# Substitutions in a nanobody against ribosomal protein S20

The target is 30S ribosomal protein S20 from an Acidobacteriota bacterium.

Target sequence: MSTKATRRIKELYYDTTKSSIEKDLREAIELFKTLQDEPDRESVAIYMDGLSQMRSEWRIEKARVREKAGRASLKEQPARPQKRKRRLRNK

Starting nanobody (numbered sequentially along the chain): QVQLQESGGGLVQAGGSLRLSCTTSGLTFRPIYYSWFRQAPGEEREFVGAIYRVGGFTDYADSVKGRFTISRDNAKNTFYLQMNSLKTEDTAVYYCAARARRGAGSLDYSRYWGQGTQVTVSS

Predicted structure:
Amino acid sequence: MSTKATRRIKELYYDTTKSSIEKDLREAIELFKTLQDEPDRESVAIYMDGLSQMRSEWRIEKARVREKAGRASLKEQPARPQKRKRRLRNK
Amino acid sequence: QVQLQESGGGLVQAGGSLRLSCTTSGLTFRPIYYSWFRQAPGEEREFVGAIYRVGGFTDYADSVKGRFTISRDNAKNTFYLQMNSLKTEDTAVYYCAARARRGAGSLDYSRYWGQGTQVTVSS
């Protein structure tokens, strides 16, 4: 038999997004605290881990995007004597 | 190969203290929770307590709440059960357990068990 809290935690796992993950994980943690015994907590531990991992991966992604944007901004600030023409870039 | 190994069991007088350790090895992924169970002769294995990675909170059986404390040291791949104010009814084999993901990109988790350590509380 599942509780209302365990059902809500699973919903949060399946419905969370990059924009809602911080709020959703906070809600999931509060619900997890309300569980009365170990079987209920064990039943949803996988979903708690999944939420935590999505937040961690999305935080790393955000940090990489900010770092990349900062580097691009710094490259644009100095007037460079030589312009890259096409590029690419690539190879 | 995943292995959990308990240590720190032994004989102690009622009112005394012991600290059990559980060292994990062979895990690729850090466990999502660590737990202790115990089993007295002729009894079912019973939950003692757990510490959860997400939220960092702990949970204890009513019979040990206030006397036992779980903690972890991730750098040593070890978690602990501090047992204070021990009673003769705490006499049991104590097992550590951990649950962890088996592989990258998998939501498949396994629970792993130690082999047990005897705790005997004498009056």

All structures and binding effects here are computed predictions, not measurements.

## Trial 1: Tyr33Asp and Asp59Glu

Would Tyr33Asp in CDR1 with Asp59Glu in CDR2 raise or lower binding?

Prediction: Lower it, most likely. The starting design remains the parent, the best so far.

Binder Tyr33 hydrogen-bonds to target Glu42 and rests against Ala45, while binder Asp59 forms a salt bridge with target Arg41. The variant has no reliable pose, perhaps because Asp33 brings negative charge toward target Glu42.

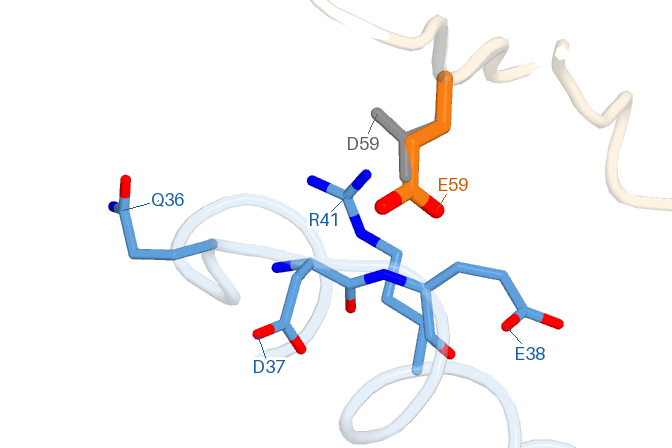
Asp59Glu overlaid on the parent's pose near target Glu38 and Arg41, with the old side chain gray, the new one orange and target residues blue. In every panel, a dashed line is a polar contact in that particular model; the discussion ignores those that don't recur across predictions.

## Trial 2: Ile32Pro and Tyr109Lys

Do Ile32Pro in CDR1 and Tyr109Lys in CDR3 compromise binding?

Prediction: Yes, binding is compromised.

Both original residues lie against target Ile46 and Asp49, with the tyrosine hydrogen-bonding to Asp49. No dependable pose emerges. Proline constrains the backbone and lysine lacks a ring, so either could spoil the packing.

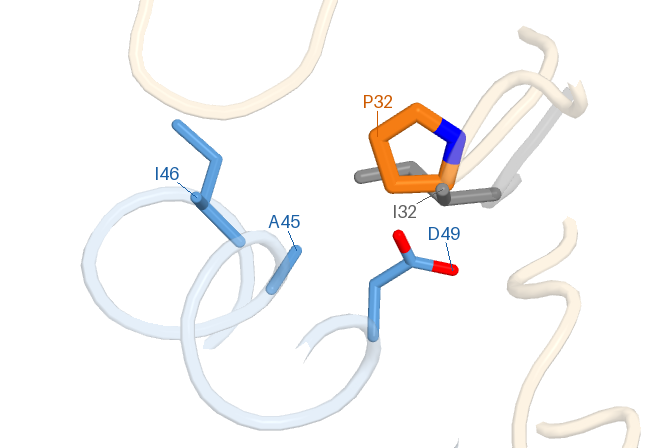
Ile32Pro near target Ala45, Ile46 and Asp49.

## Trial 3: Tyr109Asp and Arg111Ser

Would Tyr109Asp and Arg111Ser, both in CDR3, be worth keeping?

Prediction: No, binding declines.

Binder Arg111 forms salt bridges with target Glu38 and Glu42. Serine drops that positive charge, while binder Asp109 replaces a ring with an acid near target Asp49. The pose becomes uncertain, and repulsion may contribute.

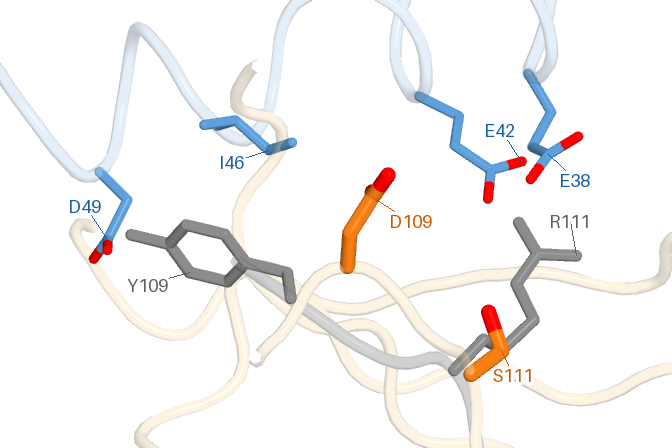
Tyr109Asp and Arg111Ser overlaid on the parent's pose near target Glu38, Glu42, Ile46 and Asp49.

## Trial 4: Gly55Glu and Asp108Glu

How do Gly55Glu in CDR2 and Asp108Glu in CDR3 change affinity?

Prediction: They probably raise it greatly. This variant becomes the parent.

Neither original residue has a steady target contact. Binder Glu55 now reaches target Ile29 and forms a salt bridge with target Arg55, while binder Glu108 grazes target Ile46, Leu88 and Arg89. Binder Tyr33 also switches its hydrogen bond from target Glu42 to Glu38. The new salt bridge may help, but neither substitution is tested alone.

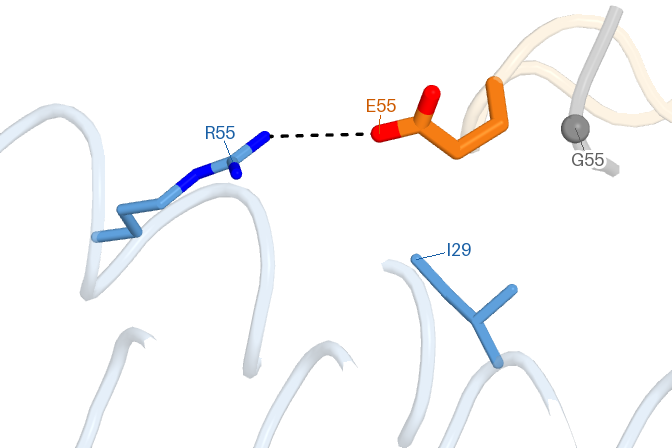
Gly55Glu near target Ile29 and Arg55.

## Trial 5: Ala104Pro and Arg111Thr

Is the CDR3 pair Ala104Pro and Arg111Thr affinity-enhancing, affinity-reducing or neutral?

Prediction: Affinity-enhancing. Both carry forward.

Binder position 104 has no steady target contact before or after, and Thr111 gives up arginine's salt bridge with target Glu42. The contacts don't explain the gain, though proline might stiffen the loop.

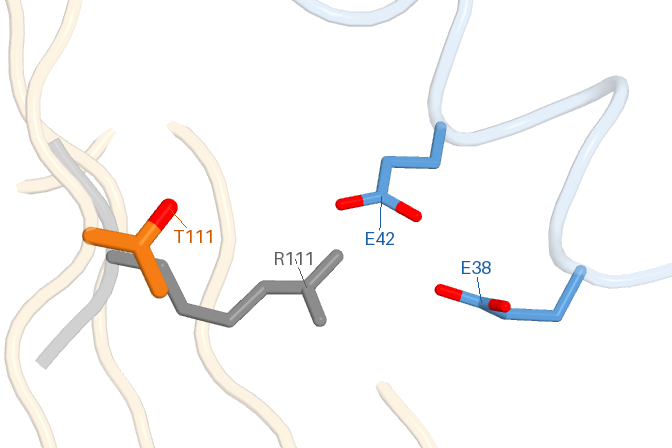
Arg111Thr near target Glu38 and Glu42.

## Trial 6: Tyr34Val

Relative to the parent, would Tyr34Val in CDR1 raise or lower binding?

Prediction: Raise it, most likely. Val34 joins the parent.

Neither side chain steadily touches the target, so the effect is presumably indirect. Binder Tyr33 regains contact with target Ala45, binder Val54 meets target Asp49, and binder Asp59 recovers its salt bridge with target Arg41. Binder Thr58 and Leu107 lose contacts with target Arg41 and Ile46, respectively.

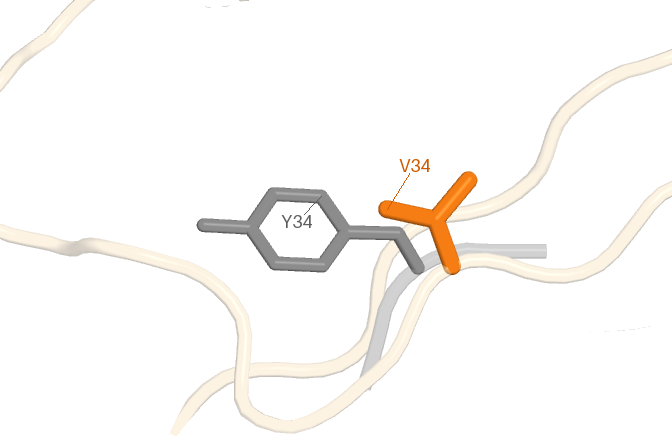
Tyr34Val, with no target residue close enough to draw.

## Trial 7: Phe57Tyr and Leu107Tyr

Do Phe57Tyr in CDR2 and Leu107Tyr in CDR3 compromise binding?

Prediction: Yes, severely.

Binder Phe57 sits against target Phe32 and Lys33, and binder Leu107 against target Tyr13 and Tyr47. The variant finds no convincing pose. Added bulk or a polar hydroxyl may fit poorly at either site.

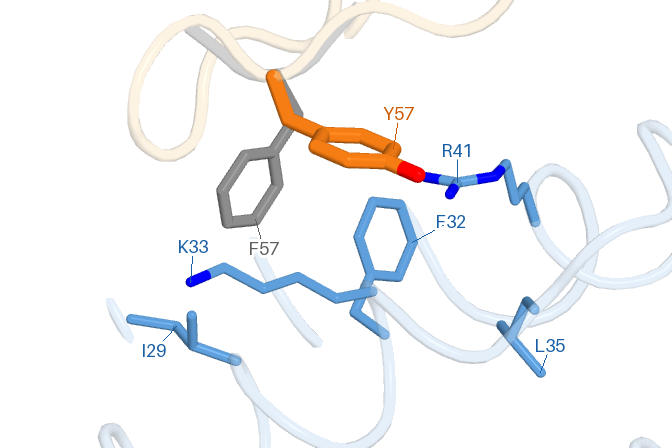
Phe57Tyr overlaid on the parent's pose near target Phe32 and Lys33.

## Trial 8: Phe29Ser

Would Phe29Ser in CDR1 be worth keeping?

Prediction: No, binding declines sharply.

Binder Phe29 has no steady target contact, yet the variant cannot be placed confidently. Phenylalanine here often tucks into the nanobody itself, so it may support the loop carrying Ile32 and Tyr33.

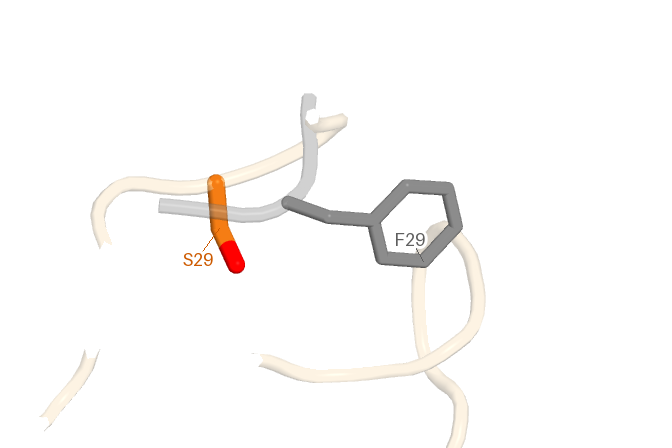
Phe29Ser overlaid on the parent's pose, with no target residue close enough to draw.

## Trial 9: Phe57Trp and Tyr109Trp

How do Phe57Trp and Tyr109Trp change affinity?

Prediction: They probably lower it greatly.

Binder Trp57 keeps target Phe32 and Lys33 and adds Arg41. Binder Trp109 still touches target Ile46 but loses tyrosine's hydrogen bonds to the backbone of target Glu42 and Ile46. Those bonds may matter more than extra ring surface, though either substitution could be responsible.

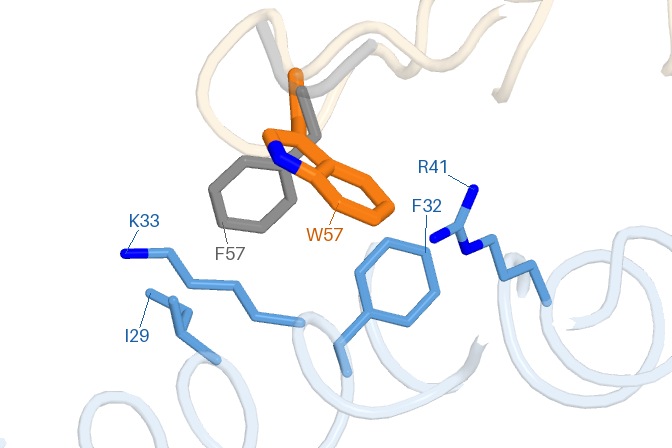
Phe57Trp near target Phe32, Lys33 and Arg41.

## Trial 10: Tyr33Ala and Arg99Leu

Is Tyr33Ala with Arg99Leu in CDR3 affinity-enhancing, affinity-reducing or neutral?

Prediction: Strongly affinity-reducing.

In the parent, binder Tyr33 hydrogen-bonds to target Glu42 and binder Arg99 forms a salt bridge with it. The variant docks differently, with Ala33 only brushing target Phe32 and Leu99 against target Phe32, Glu42 and Ala45. Nonpolar contacts apparently cannot replace the polar grip on Glu42.

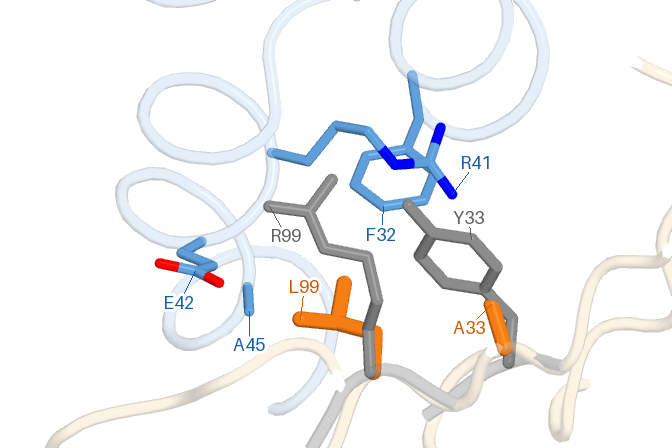
Arg99Leu and Tyr33Ala near target Phe32, Glu42 and Ala45, with the parent overlaid on the new pose.

## Trial 11: Phe57Ser

Would Phe57Ser raise or lower binding?

Prediction: Lower it sharply, most likely.

The parent's ring covers target Phe32 and Lys33, whereas the variant has no trustworthy pose. Serine is probably too small and polar for this patch.

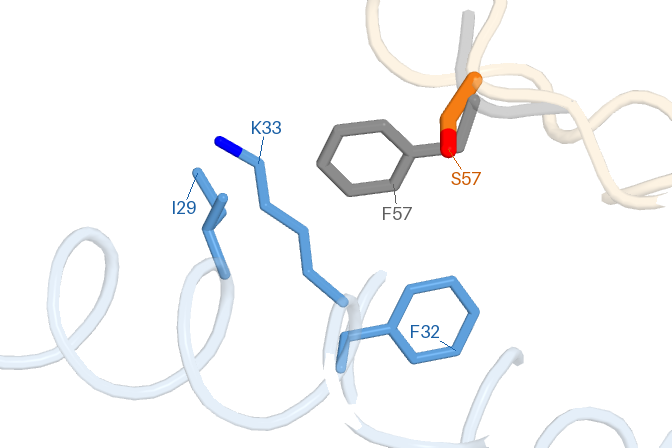
Phe57Ser overlaid on the parent's pose near target Ile29, Phe32 and Lys33.

## Trial 12: Glu108Asp and Ser110Val

Do Glu108Asp and Ser110Val, both in CDR3, compromise binding?

Prediction: Yes, severely.

Binder Glu108 only skims target Ile46, and Ser110 has no steady contact, so the contacts don't explain why the pose becomes unreliable. Both flank binder Tyr109 and might help position it.

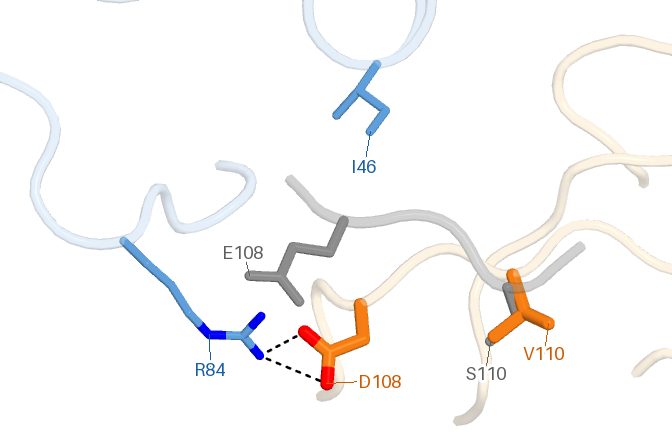
Glu108Asp and Ser110Val, with target Ile46 and Arg84.

## Trial 13: Ile32Tyr

Would Ile32Tyr be worth keeping?

Prediction: No, binding falls steeply.

Binder Ile32 nestles against Ala45, Ile46 and Asp49 on a target helix. With tyrosine, no credible pose appears, suggesting that the site needs isoleucine's compact, branched shape.

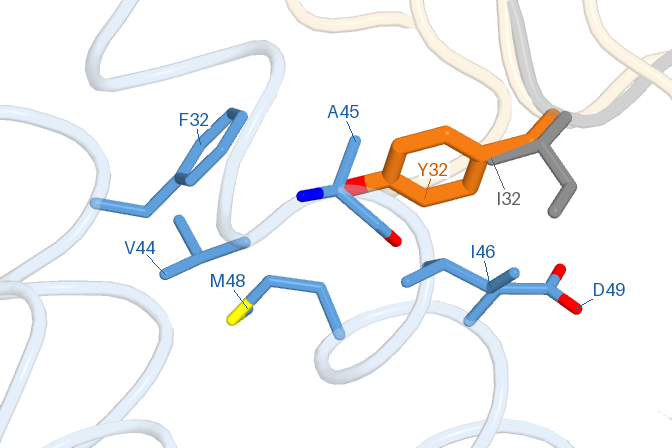
Ile32Tyr overlaid on the parent's pose near target Ala45, Ile46 and Asp49.

## Trial 14: Tyr52Arg and Phe57Trp

How do Tyr52Arg and Phe57Trp, both in CDR2, change affinity?

Prediction: They probably lower it greatly.

Binder Tyr52 lies against target Phe32, Arg41 and Ala45, and binder Phe57 shares the Phe32 surface. The variant's placement is uncertain. The new arginine may repel target Arg41, and tryptophan may crowd the patch.

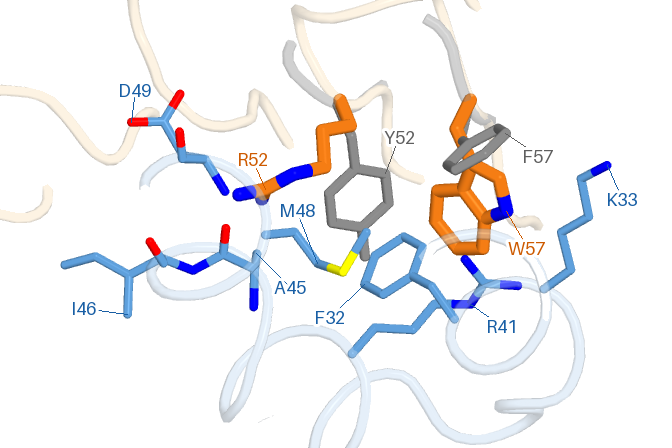
Tyr52Arg and Phe57Trp overlaid on the parent's pose near target Phe32, Lys33, Arg41 and Ala45.

## Trial 15: Tyr33Lys and Phe57Leu

Is Tyr33Lys with Phe57Leu affinity-enhancing, affinity-reducing or neutral?

Prediction: Strongly affinity-reducing.

Binder Lys33 forms salt bridges with target Glu38 and Glu42 but loses tyrosine's contact with Ala45. Binder Leu57 keeps target Phe32 and Lys33 and adds Arg41. The pose shifts, and binder Arg101 loses its hydrogen bond to the target Ile46 backbone. The new charge pairs seem not to make up for the disturbed fit.

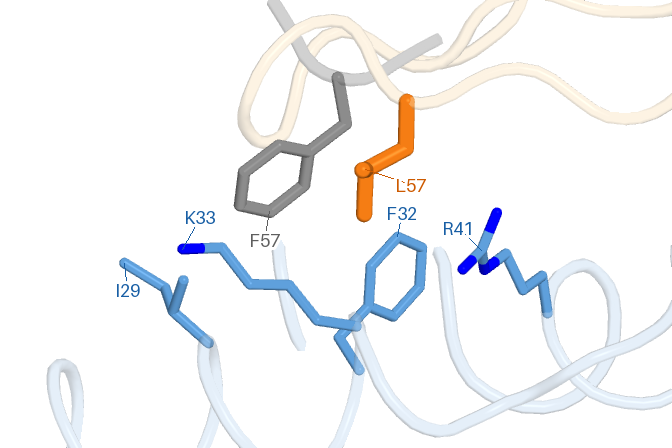
Phe57Leu near target Phe32, Lys33 and Arg41.

## Trial 16: Phe57Leu and Arg99Tyr

Would Phe57Leu with Arg99Tyr raise or lower binding?

Prediction: Lower it sharply, most likely.

Binder Tyr99 makes only glancing contact with target Glu42, without arginine's salt bridge. In the shifted pose, binder Leu57 keeps target Phe32 but loses Lys33, and binder Arg101 leaves target Ile46. The missing charge is a plausible cause.

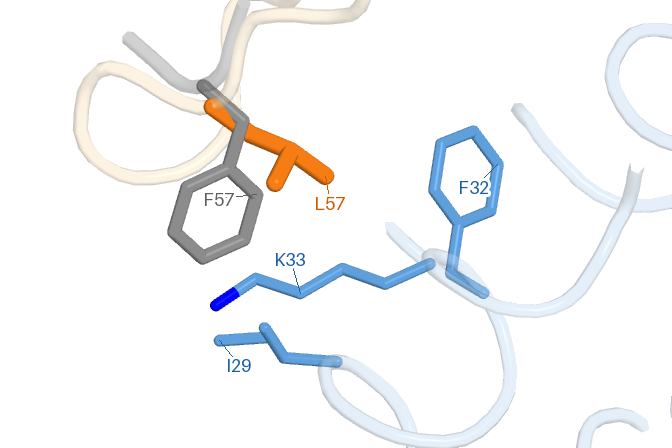
Phe57Leu near target Ile29, Phe32 and Lys33, with the parent overlaid on the new pose.

## Trial 17: Phe57Leu

Does Phe57Leu alone compromise binding?

Prediction: It doesn't; it strengthens it. This variant becomes the parent.

Leucine keeps the contacts with target Phe32 and Lys33. Binder Val54 gains target Ile29 and Ser52, although binder Tyr33 no longer rests on target Glu42. A smaller hydrophobic side chain may let CDR2 settle better. This points to Tyr33Lys and Arg99Tyr as the likely problems in the previous two trials.

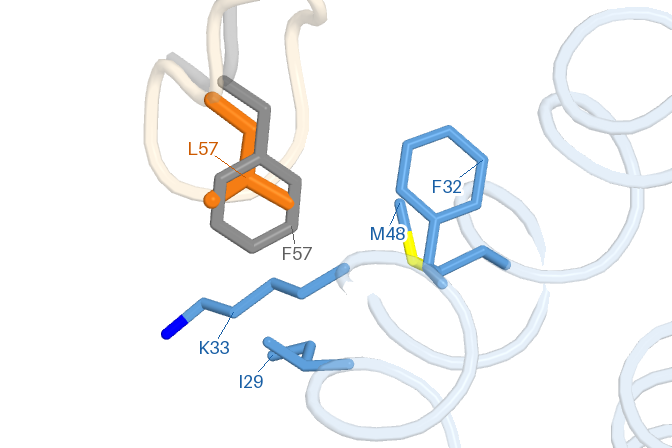
Phe57Leu near target Ile29, Phe32, Lys33 and Met48.

## Trial 18: Asp59Glu

Would Asp59Glu be worth keeping?

Prediction: Not especially; binding barely changes. The parent keeps Asp59.

The longer acid preserves the salt bridge with target Arg41, though binder Tyr52 loses touch with that residue. Either acid seems to serve, making Tyr33Asp the likelier liability in Trial 1.

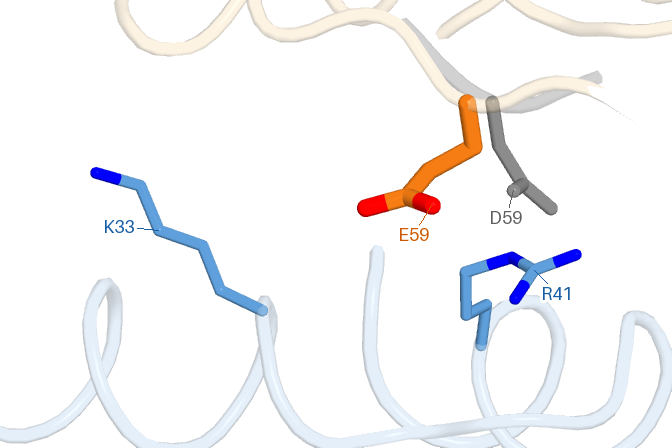
Asp59Glu near target Lys33 and Arg41.

## Trial 19: Asp59Glu and Arg99Leu

How do Asp59Glu and Arg99Leu change affinity?

Prediction: They probably lower it greatly.

The nanobody docks differently. Binder Glu59 leaves target Arg41 for Lys33, and binder Leu99 touches target Phe32, Arg41, Glu42 and Ala45 without a salt bridge. Since Asp59Glu alone is predicted to be neutral, losing Arg99 is the likely cause.

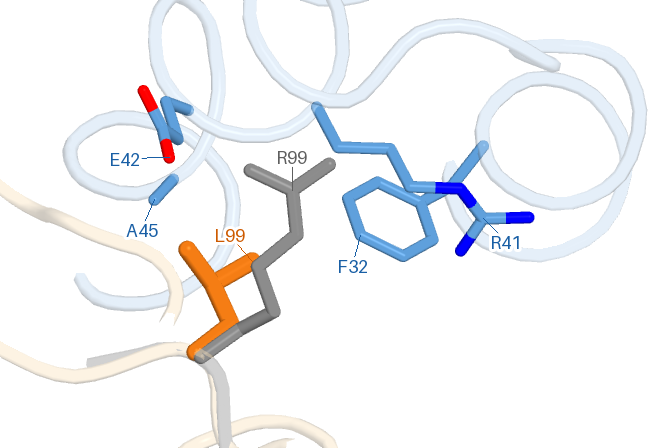
Arg99Leu near target Phe32, Arg41, Glu42 and Ala45, with the parent overlaid on the new pose.

## The best design

The Trial 17 variant is the overall best, carrying Tyr34Val, Gly55Glu, Phe57Leu, Ala104Pro, Asp108Glu and Arg111Thr. Its interface is confidently modelled, and it is predicted to bind far better than the starting design.

Final sequence: QVQLQESGGGLVQAGGSLRLSCTTSGLTFRPIYVSWFRQAPGEEREFVGAIYRVEGLTDYADSVKGRFTISRDNAKNTFYLQMNSLKTEDTAVYYCAARARRGPGSLEYSTYWGQGTQVTVSS

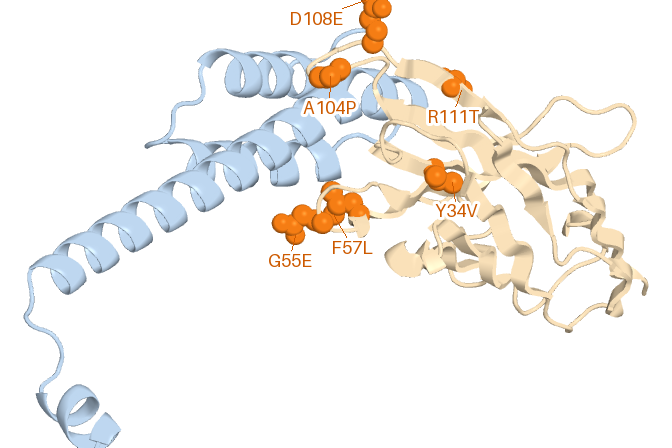
The final complex, with the target pale blue, the binder pale orange and side chains that differ from the start as orange spheres.

## What this target wants

The predictions favor fitted hydrophobic contacts along the target's helices. Binder Ile32 and Tyr33 cover the area around target Ala45, while binder Tyr52, Val54 and Leu57 cover the patch around target Ile29 and Phe32. At binder position 57, leucine fares best. Binder Leu107 meets target Tyr13 and Tyr47, and binder Tyr109 hydrogen-bonds to the target backbone.

They also favor matched charges: binder Arg99 at target Glu42, binder Arg53 and Arg101 at target Asp49, and either acid at binder position 59 facing target Arg41. Binder Glu55 and Glu108 are favored as a pair, although the final model lacks the salt bridge to target Arg55.

The predictions argue against replacing binder Arg99, Tyr33 or Tyr109, although these are only tested in pairs. They also disfavor a bulky ring at binder position 32 and serine at 57 or 29, even though Phe29 makes no steady contact with the target.